Scientist: The target is an Arf-GAP domain-containing protein from Mortierellaceae, and the binder is a 72-residue minibinder.
Target sequence: MATRSARTADKTTNDKHTRILKTLLQKPENKFCVDCRKKDPRWASFNIGCFMCIRCSGVHRSMGTHISKVKSVDLDSWTAEQVENMIKWGNGKVNKYWEARLPEANIPNEK
Starting binder, our first baseline: QKKLSSEEYQLALLVIVKEFVRLMYKLIKNRGNPKARRLVKKQFFKRYKELKKKYPSSDEEEEEEEEEEEEQ

Modelled complex:
């Protein structure tokens, strides 16, 4: 199909990582912040594997980087390992575990 | 005695993180006093330390250094 994909390895690698993250954000489970369910999160915790809004990212940062390692989907560079962890987890798997522990009546309702 | 797999650790960490974030989010939105925020932080770090004891992690060095610096 396209034959121009091999121009530069560094640019191609960064573009692939950004494209993967943006594709993950298109999934229904990732369209809402993992914590408060605000629409269209643009921040992420790459060690936990979840996407979050900027306000919740600030709360994550206040815990310290040893607990939640926050990056911007748009502004930061991502390693392959970090992207793989986002693929492995995602907001769906994270919320499934959380919801199994809490009564469903307490789940934030901002879908 | 009872040790967590990598996946079990991540899920357990997630639970305490989500509890912390929800409580802090509400306190910040309602301009909650600093005493309440500090208590929520204390409870979270107590639970986090208990969790870390159950998981043999190669990241302990980095996490310990950050914890000592960030909380003081």
């Amino acid at each position: 199909m396209a034959t121009r994909s091999a121009r530069t390895a560094d640019k191609t690698t960064n573009d692939k990582h950004t494209r993967i993250l943006k594709t993950l954000l298109q999934k229904p489970e990732n369209k809402f912040c993992v914590d408060c369910r605000k629409k269209d999160p643009r921040w992420a915790s790459f060690n936990i594997g979840c996407f979050m809004c900027i306000r919740c990212s600030g709360v994550h940062r206040s815990m310290g980087t040893h607990i939640s390692k926050v990056k911007s989907v748009d502004l930061d560079s991502w390693t392959a390992e970090q992207v793989e962890n986002m693929i492995k987890w995602g907001n769906g798997k994270v919320n499934k575990y959380w919801e199994a522990r809490l009564p469903e009546a307490n789940i934030p309702n901002e879908k | 005695q009872k040790k967590l797999s990598s996946e079990e650790y991540q899920l357990a960490l997630l639970v305490i993180v989500k509890e912390f974030v929800r409580l802090m989010y509400k306190l910040i939105k309602n301009r909650g006093n600093p005493k309440a925020r500090r208590l929520v932080k204390k409870q979270f770090f107590k639970r986090y330390k208990e969790l870390k004891k159950k998981y043999p992690s190669s990241d302990e060095e980095e996490e310990e250094e950050e914890e000592e610096e960030e909380e003081q």
Structures and outcomes alike are computed here, not measured, so nothing below shows that any design really binds.

Scientist: What's the likely effect of Y25H+Y48F, one mutation in helix 1 and one in helix 2 of the binder?

Colleague: Likely no real change in predicted binding, so the baseline stays as it was. The binder's Y25 packs against the target's C36 and R55, and its Y48 against the target's H66 and I67. The mutant's pose is too uncertain to read new contacts. Histidine and phenylalanine are both still aromatic, which may be why little is lost.

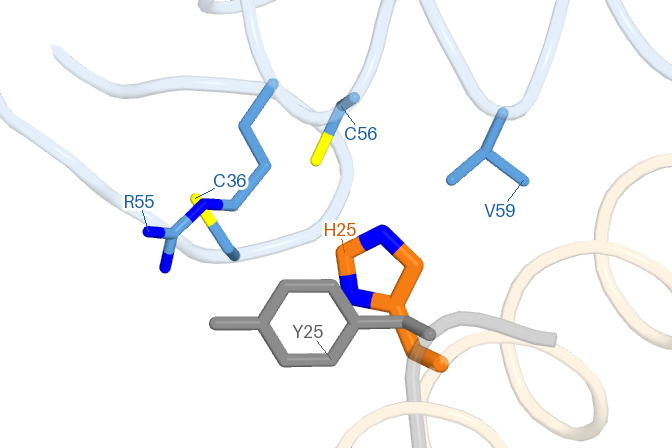
Close-up of Y25H, with the old side chain in gray, the new one in orange and the target's C36, R55, C56 and V59 in blue. In every panel, a dashed line is a polar contact in that particular model; the discussion ignores those that don't recur across predictions.

Scientist: Were the binder to carry E62N, in helix 3, how would it fare against the target relative to the baseline?

Colleague: Likely on par with it, by the predictions, and the baseline is unchanged. E62 has no lasting contact with the target, so swapping its charge for a neutral amide probably costs nothing at the interface. The model isn't sure how N62 sits, so its contacts can't be read.

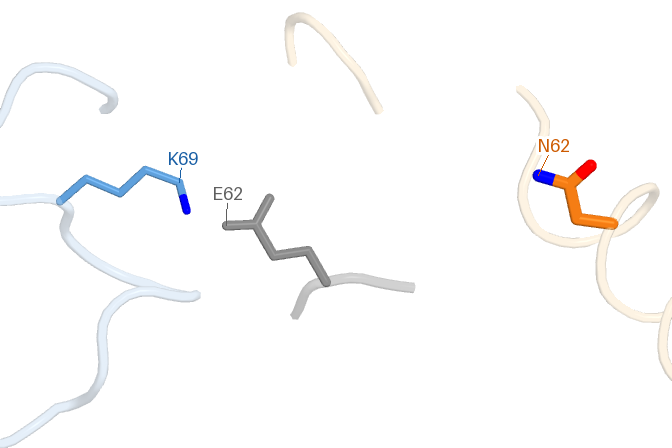
Close-up of E62N, laid onto the earlier design's pose, with the target's K69.

Scientist: What's the effect of V21L+R47L+E62P+E67A on binding to the target?

Colleague: Negative, as predicted; the baseline stands. Before the change, V21 in helix 1 packs against the target's D35, C56, V59 and H60. R47 in helix 2 and E62 in helix 3 make no steady contact, and E67 only grazes the target's H66. None of the new side chains is placed with confidence. Proline tends to disrupt helices, so E62P may contribute, but four mutations arrive together and none can be singled out.

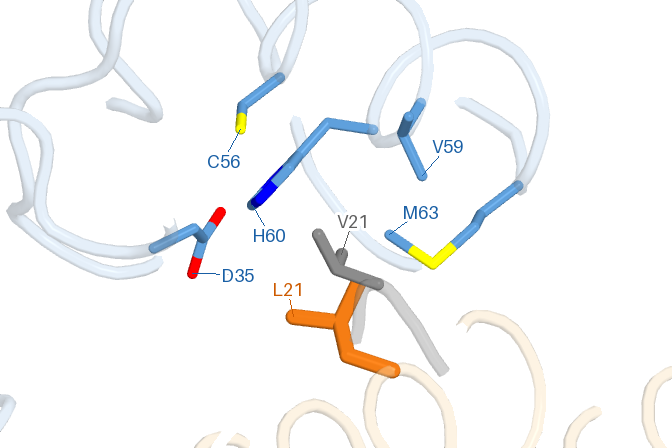
Close-up of V21L, with the target's D35, C56, V59, H60 and M63.

Scientist: True or false: the R37E mutant binds the target less tightly than the baseline does.

Colleague: False; binding is predicted to be roughly equal, and the baseline carries on. This reverses a charge in helix 2, but neither R37 nor E37 has a steady target contact, which probably explains the indifference. The one shift is elsewhere: the binder's V17 no longer packs on the target's I48.

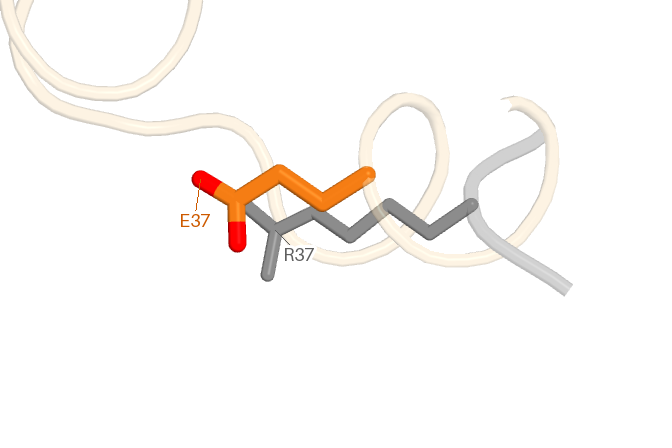
Close-up of R37E, with no target residue close enough to be drawn.

Scientist: Does the L13E+L14N+V15T+E71K mutant outperform the baseline at binding?

Colleague: No, it's predicted to underperform, so the baseline is kept. Three of these sit side by side in helix 1. L13 brushes the target's I67, L14 packs on V94, and V15 packs on W98 and R101. E71, in helix 3, touches nothing steadily. The mutant's contacts can't be read with confidence. A likely reason is that polar or charged groups replace greasy ones facing a largely hydrophobic surface, though the set doesn't show which mutation matters most.

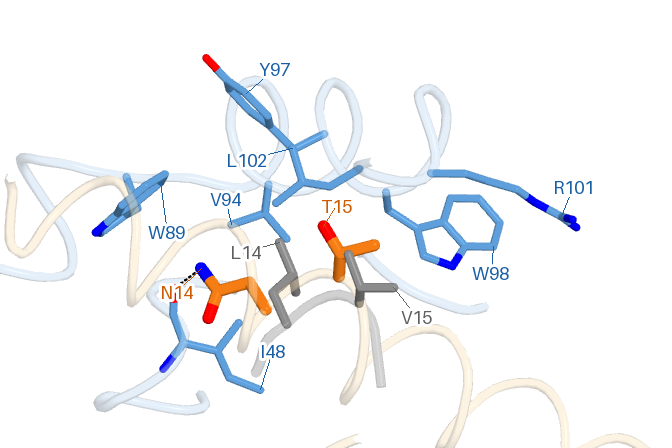
Close-up of V15T and L14N, with the target's I48, W89, V94, Y97, W98, R101 and L102.

Scientist: What's the likely effect of A12L+F20W+R22Y+I28Y, all in helix 1?

Colleague: Likely a loss in binding, on the predictions, and the baseline doesn't move. F20 packs on the target's V59 and M63. R22 packs on W98 and P108 and hydrogen-bonds to the backbone of N106. I28 just reaches V59, while A12 has no steady contact. The replacements have no trustworthy placement. Three of the four add bulk, which may be hard to fit, but R22Y also removes a charge, and nothing here separates the effects.

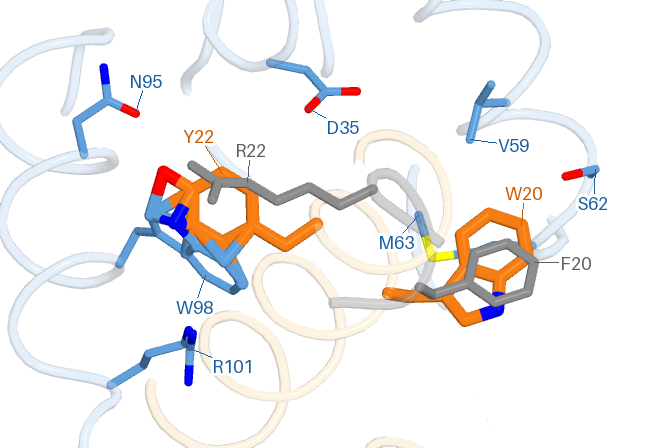
Close-up of R22Y and F20W, with the target's D35, V59, S62, M63, N95, W98 and R101.

Scientist: Were the binder to carry S6I+A12G+Y48F+E63V, how would it fare against the target relative to the baseline?

Colleague: Likely worse, according to the model, so the baseline remains. Only Y48 has steady contacts beforehand, with the target's H66 and I67; S6, A12 and E63 have none. The new contacts are again unreadable. Y48F came with Y25H earlier at no predicted cost, so it's a weaker suspect. Glycine loosens helices, so A12G is a plausible contributor, but that's unproven.

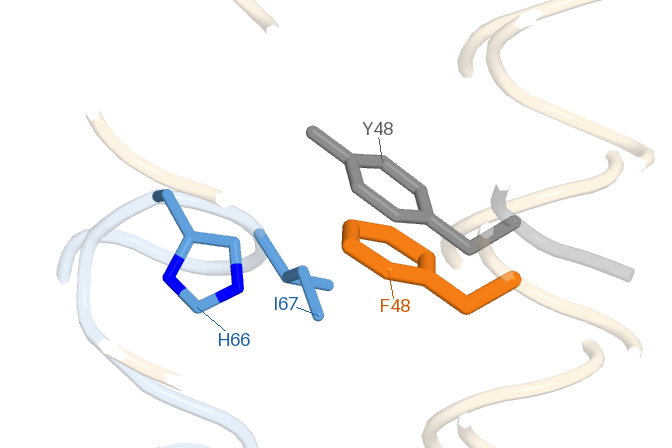
Close-up of Y48F, laid onto the earlier design's pose, with the target's H66 and I67.

Scientist: What's the effect of Q10H+L14I+M24I+Y25H on binding to the target? All four are in helix 1.

Colleague: Positive, as predicted, and this mutant becomes the new baseline. Q10 packs on the target's W89; H10 keeps that, adds I48, and hydrogen-bonds to the backbone of N47 and I48. L14 packs on V94, and I14 packs on W89 as well. M24 packs on V59, where I24 makes only slight contact. Y25 packs on C36 and R55, H25 on C36 and C56. Histidine's mix of aromatic and polar character may suit the spot beside W89, but the gain belongs to the set.

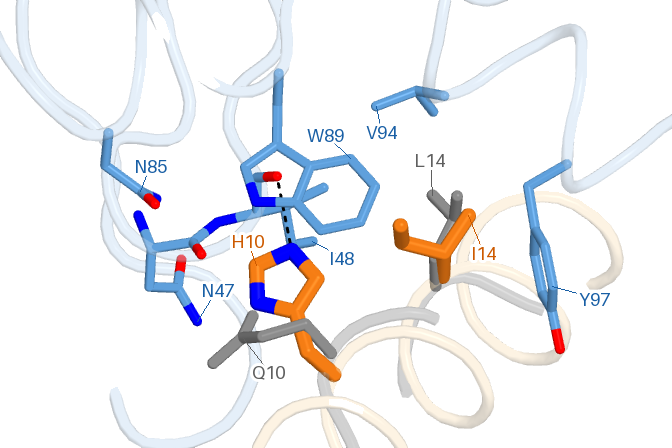
Close-up of Q10H and L14I, with the target's N47, I48, N85, W89, V94 and Y97.

Scientist: True or false: the I24R mutant binds the target less tightly than the new baseline does.

Colleague: False; binding is predicted to be roughly equal, so I24 stays. I24 lightly touches the target's V59, and R24 packs on it. Arginine's long carbon chain can probably lie against a valine, which would make up for bringing in a charge.

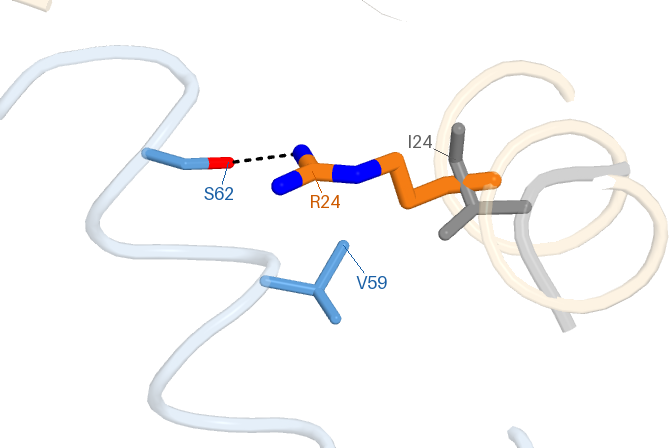
Close-up of I24R, with the target's V59 and S62.

Scientist: Does the L13Q+I14K mutant, changed at two neighbors in helix 1, outperform the baseline at binding?

Colleague: No, it's predicted to underperform by a wide margin, and the baseline holds. L13 lightly touches the target's N47 and I67, while I14 packs on W89 and V94. The mutant's side chains can't be placed confidently. Trading two hydrophobic residues for an amide and a positive charge probably suits this greasy surface badly, though the pair alone doesn't divide the blame.

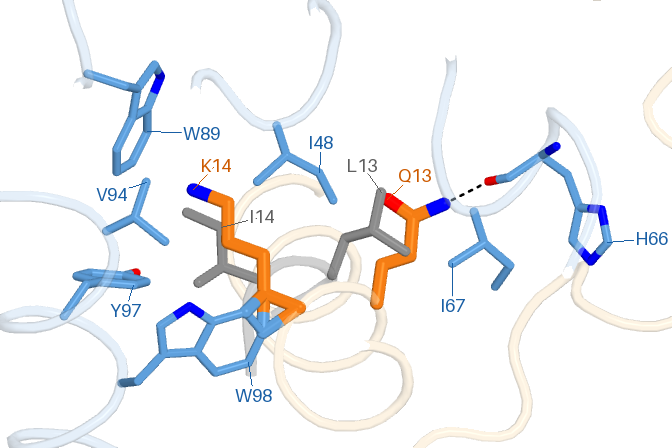
Close-up of I14K and L13Q, with the target's I48, H66, I67, W89, V94, Y97 and W98.

Scientist: What's the likely effect of I14M+V17T, also in helix 1?

Colleague: Likely no real change in predicted binding; the baseline is kept. M14 holds on to the target's W89 and V94 and adds I48. T17 still packs on I48 and M63, as V17 does, and the binder's H25 picks up R55. Methionine is hydrophobic like isoleucine, and threonine is close to valine in size, so the surface probably sees much the same thing.

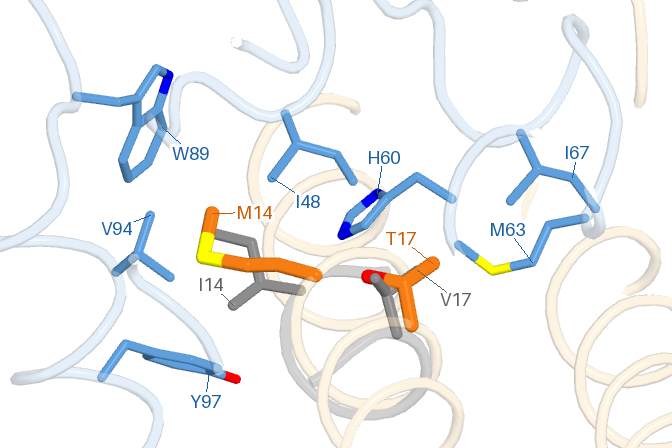
Close-up of I14M and V17T, with the target's I48, H60, M63, I67, W89, V94 and Y97.

Scientist: Were the binder to carry I14V, how would it fare against the target relative to the baseline?

Colleague: Likely on par with it, the model suggests, so I14 remains. Contact does thin out: I14 packs on the target's W89 and V94, while V14 only skims I48 and V94. The contacts alone would suggest a loss, so they don't explain the tie. Valine does at least keep the position hydrophobic.

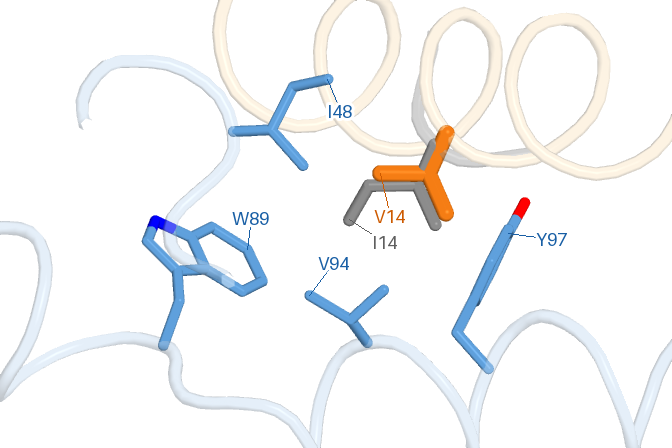
Close-up of I14V, with the target's I48, W89, V94 and Y97.

Scientist: What's the effect of L13Q on binding to the target, when it's the only mutation?

Colleague: Negative, as predicted, and the baseline keeps L13. Its contacts with the target's N47 and I67 are light, and Q13 has no reliable placement to compare. The likely reason is lost hydrophobic character. Since this mutation alone is predicted to do harm, it probably accounts for part of the larger drop seen with L13Q+I14K.

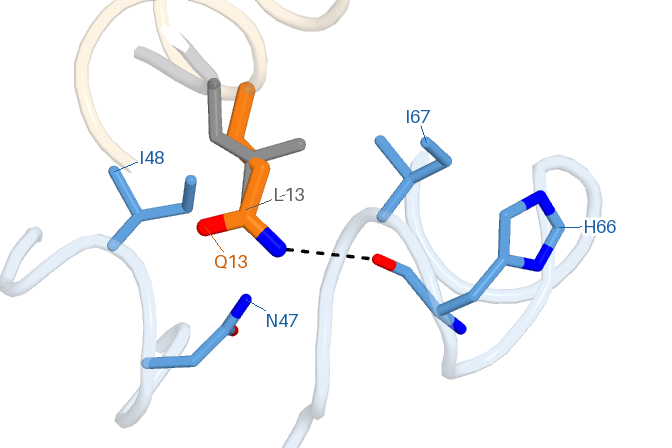
Close-up of L13Q, with the target's N47, I48, H66 and I67.

Scientist: True or false: the F20Y mutant binds the target less tightly than the baseline does.

Colleague: False; it's predicted to bind more tightly, and it becomes the new baseline. Both F20 and Y20 pack on the target's V59 and M63, and the binder's F45 now also packs on I67. The mutation keeps the aromatic ring and adds a hydroxyl, so a little polarity may suit this spot, although the listed contacts don't show how.

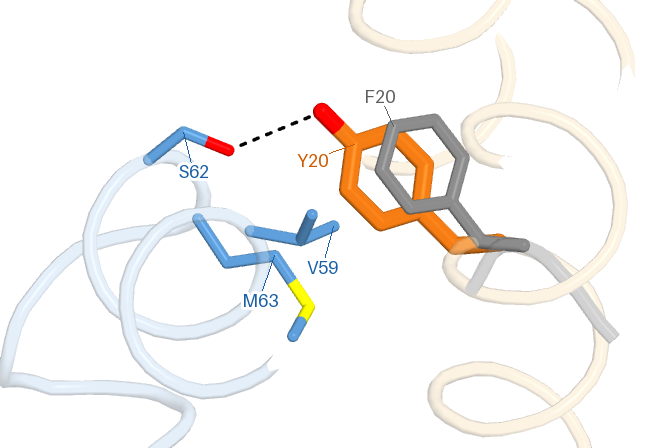
Close-up of F20Y, with the target's V59, S62 and M63.

Scientist: Does the I16L+E67R mutant, with one mutation in helix 1 and one in helix 3, outperform the baseline at binding?

Colleague: Yes, it's predicted to outperform, and it's carried forward as the baseline. The contacts don't really say why. Neither position has a steady target contact before or after, and the only listed gain is the binder's K18 packing on the target's V94. The two mutations can't be separated.

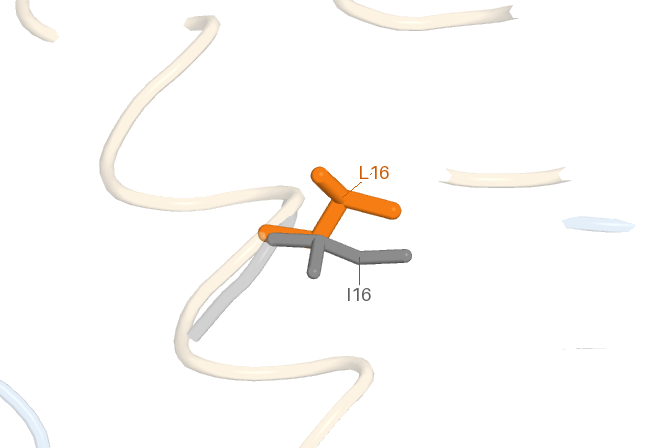
Close-up of I16L, with no target residue close enough to be drawn.

Scientist: What's the likely effect of L27Q, further along helix 1?

Colleague: Likely no real change in predicted binding, so L27 stays. Neither L27 nor Q27 holds a steady target contact, which probably makes the added polarity harmless. H10 gains a hydrogen bond to the backbone of the target's N47, but that brings no predicted benefit overall.

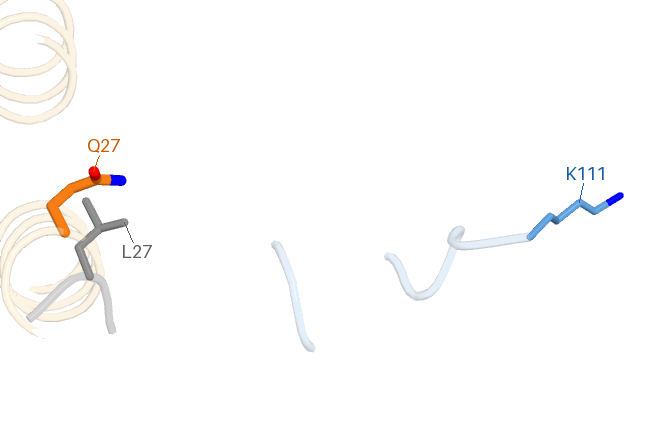
Close-up of L27Q, with the target's K111.

Scientist: Were the binder to carry F44Y, in helix 2, how would it fare against the target relative to the baseline?

Colleague: Likely better, by the predictions, and it becomes the baseline. F44 packs on the target's M63 and I67; Y44 keeps only M63. Elsewhere, H10 hydrogen-bonds to the backbone of N47, L13 packs on I48 and L16 on M63, while K18 loses V94 and F45 loses M63. Tyrosine stays aromatic while adding polarity, which may suit the site, but this mixed ledger doesn't fully explain the gain.

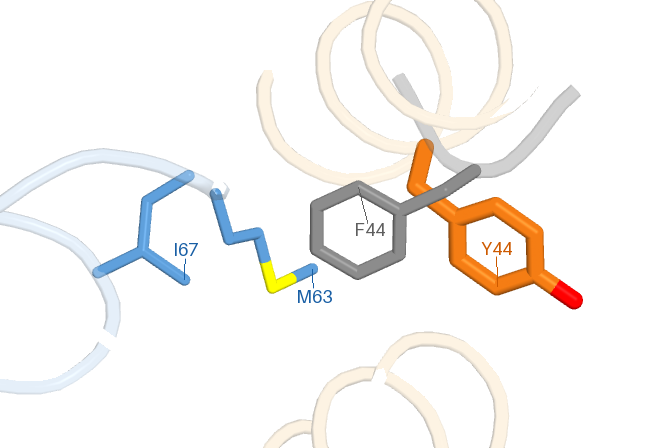
Close-up of F44Y, with the target's M63 and I67.

Scientist: Which design comes out best overall, and how does it compare with the start?

Colleague: That last mutant does. It's predicted to be far better than the starting design, with a confidently modelled interface, and it carries Q10H+L14I+I16L+F20Y+M24I+Y25H+F44Y+E67R.
Final binder sequence: QKKLSSEEYHLALIVLVKEYVRLIHKLIKNRGNPKARRLVKKQYFKRYKELKKKYPSSDEEEEEEEREEEEQ

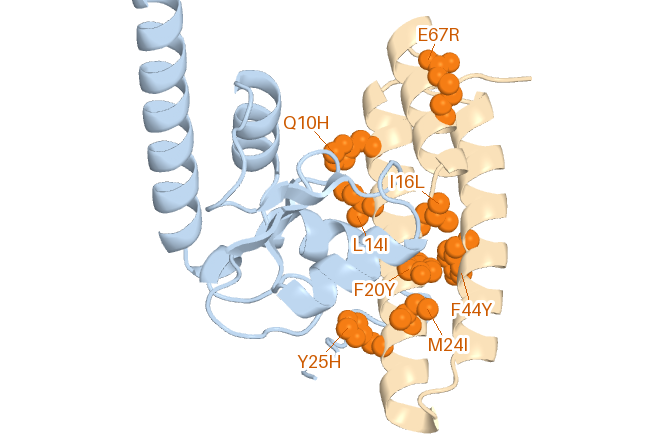
The whole final complex, with the target in pale blue, the binder in pale orange and the side chains that differ from the start as orange spheres.

Scientist: So what does this target want from a binder?

Colleague: The predictions favor a mostly hydrophobic helix 1 with a few well-placed polar groups, supported by helix 2.

Positions 13 and 14 should stay hydrophobic. L13Q is predicted to hurt by itself. At 14, isoleucine, methionine and valine come out alike, while asparagine and lysine appear only in losing combinations. L11 and V15 extend the greasy face, meeting the target's W89, Y97 and W98. V17 meets I48 and M63, and threonine seems tolerated there.

Position 10 appears to suit histidine, which in the final model packs on W89 and hydrogen-bonds to it and to the backbone of N47 and I48. That mutation is never isolated, though. K18 looks worth keeping: it's modelled with a salt bridge to D35 and hydrogen bonds to N95 and the backbone of V34, but no replacement is tried.

Positions 20 and 44 favor tyrosine over phenylalanine, each shown by a single mutation. In the final model Y20 also hydrogen-bonds to the target's S62. Tryptophan at 20 appears only in a losing set.

There's more freedom at 24, where isoleucine and arginine perform alike, and at 27 and 37, which have no steady target contact.

The thing to avoid is polar or charged side chains at 13 and 14. Be cautious, too, with proline at 62 and with either leucine or glycine at 12: all occur in losing groups, but none is tested alone.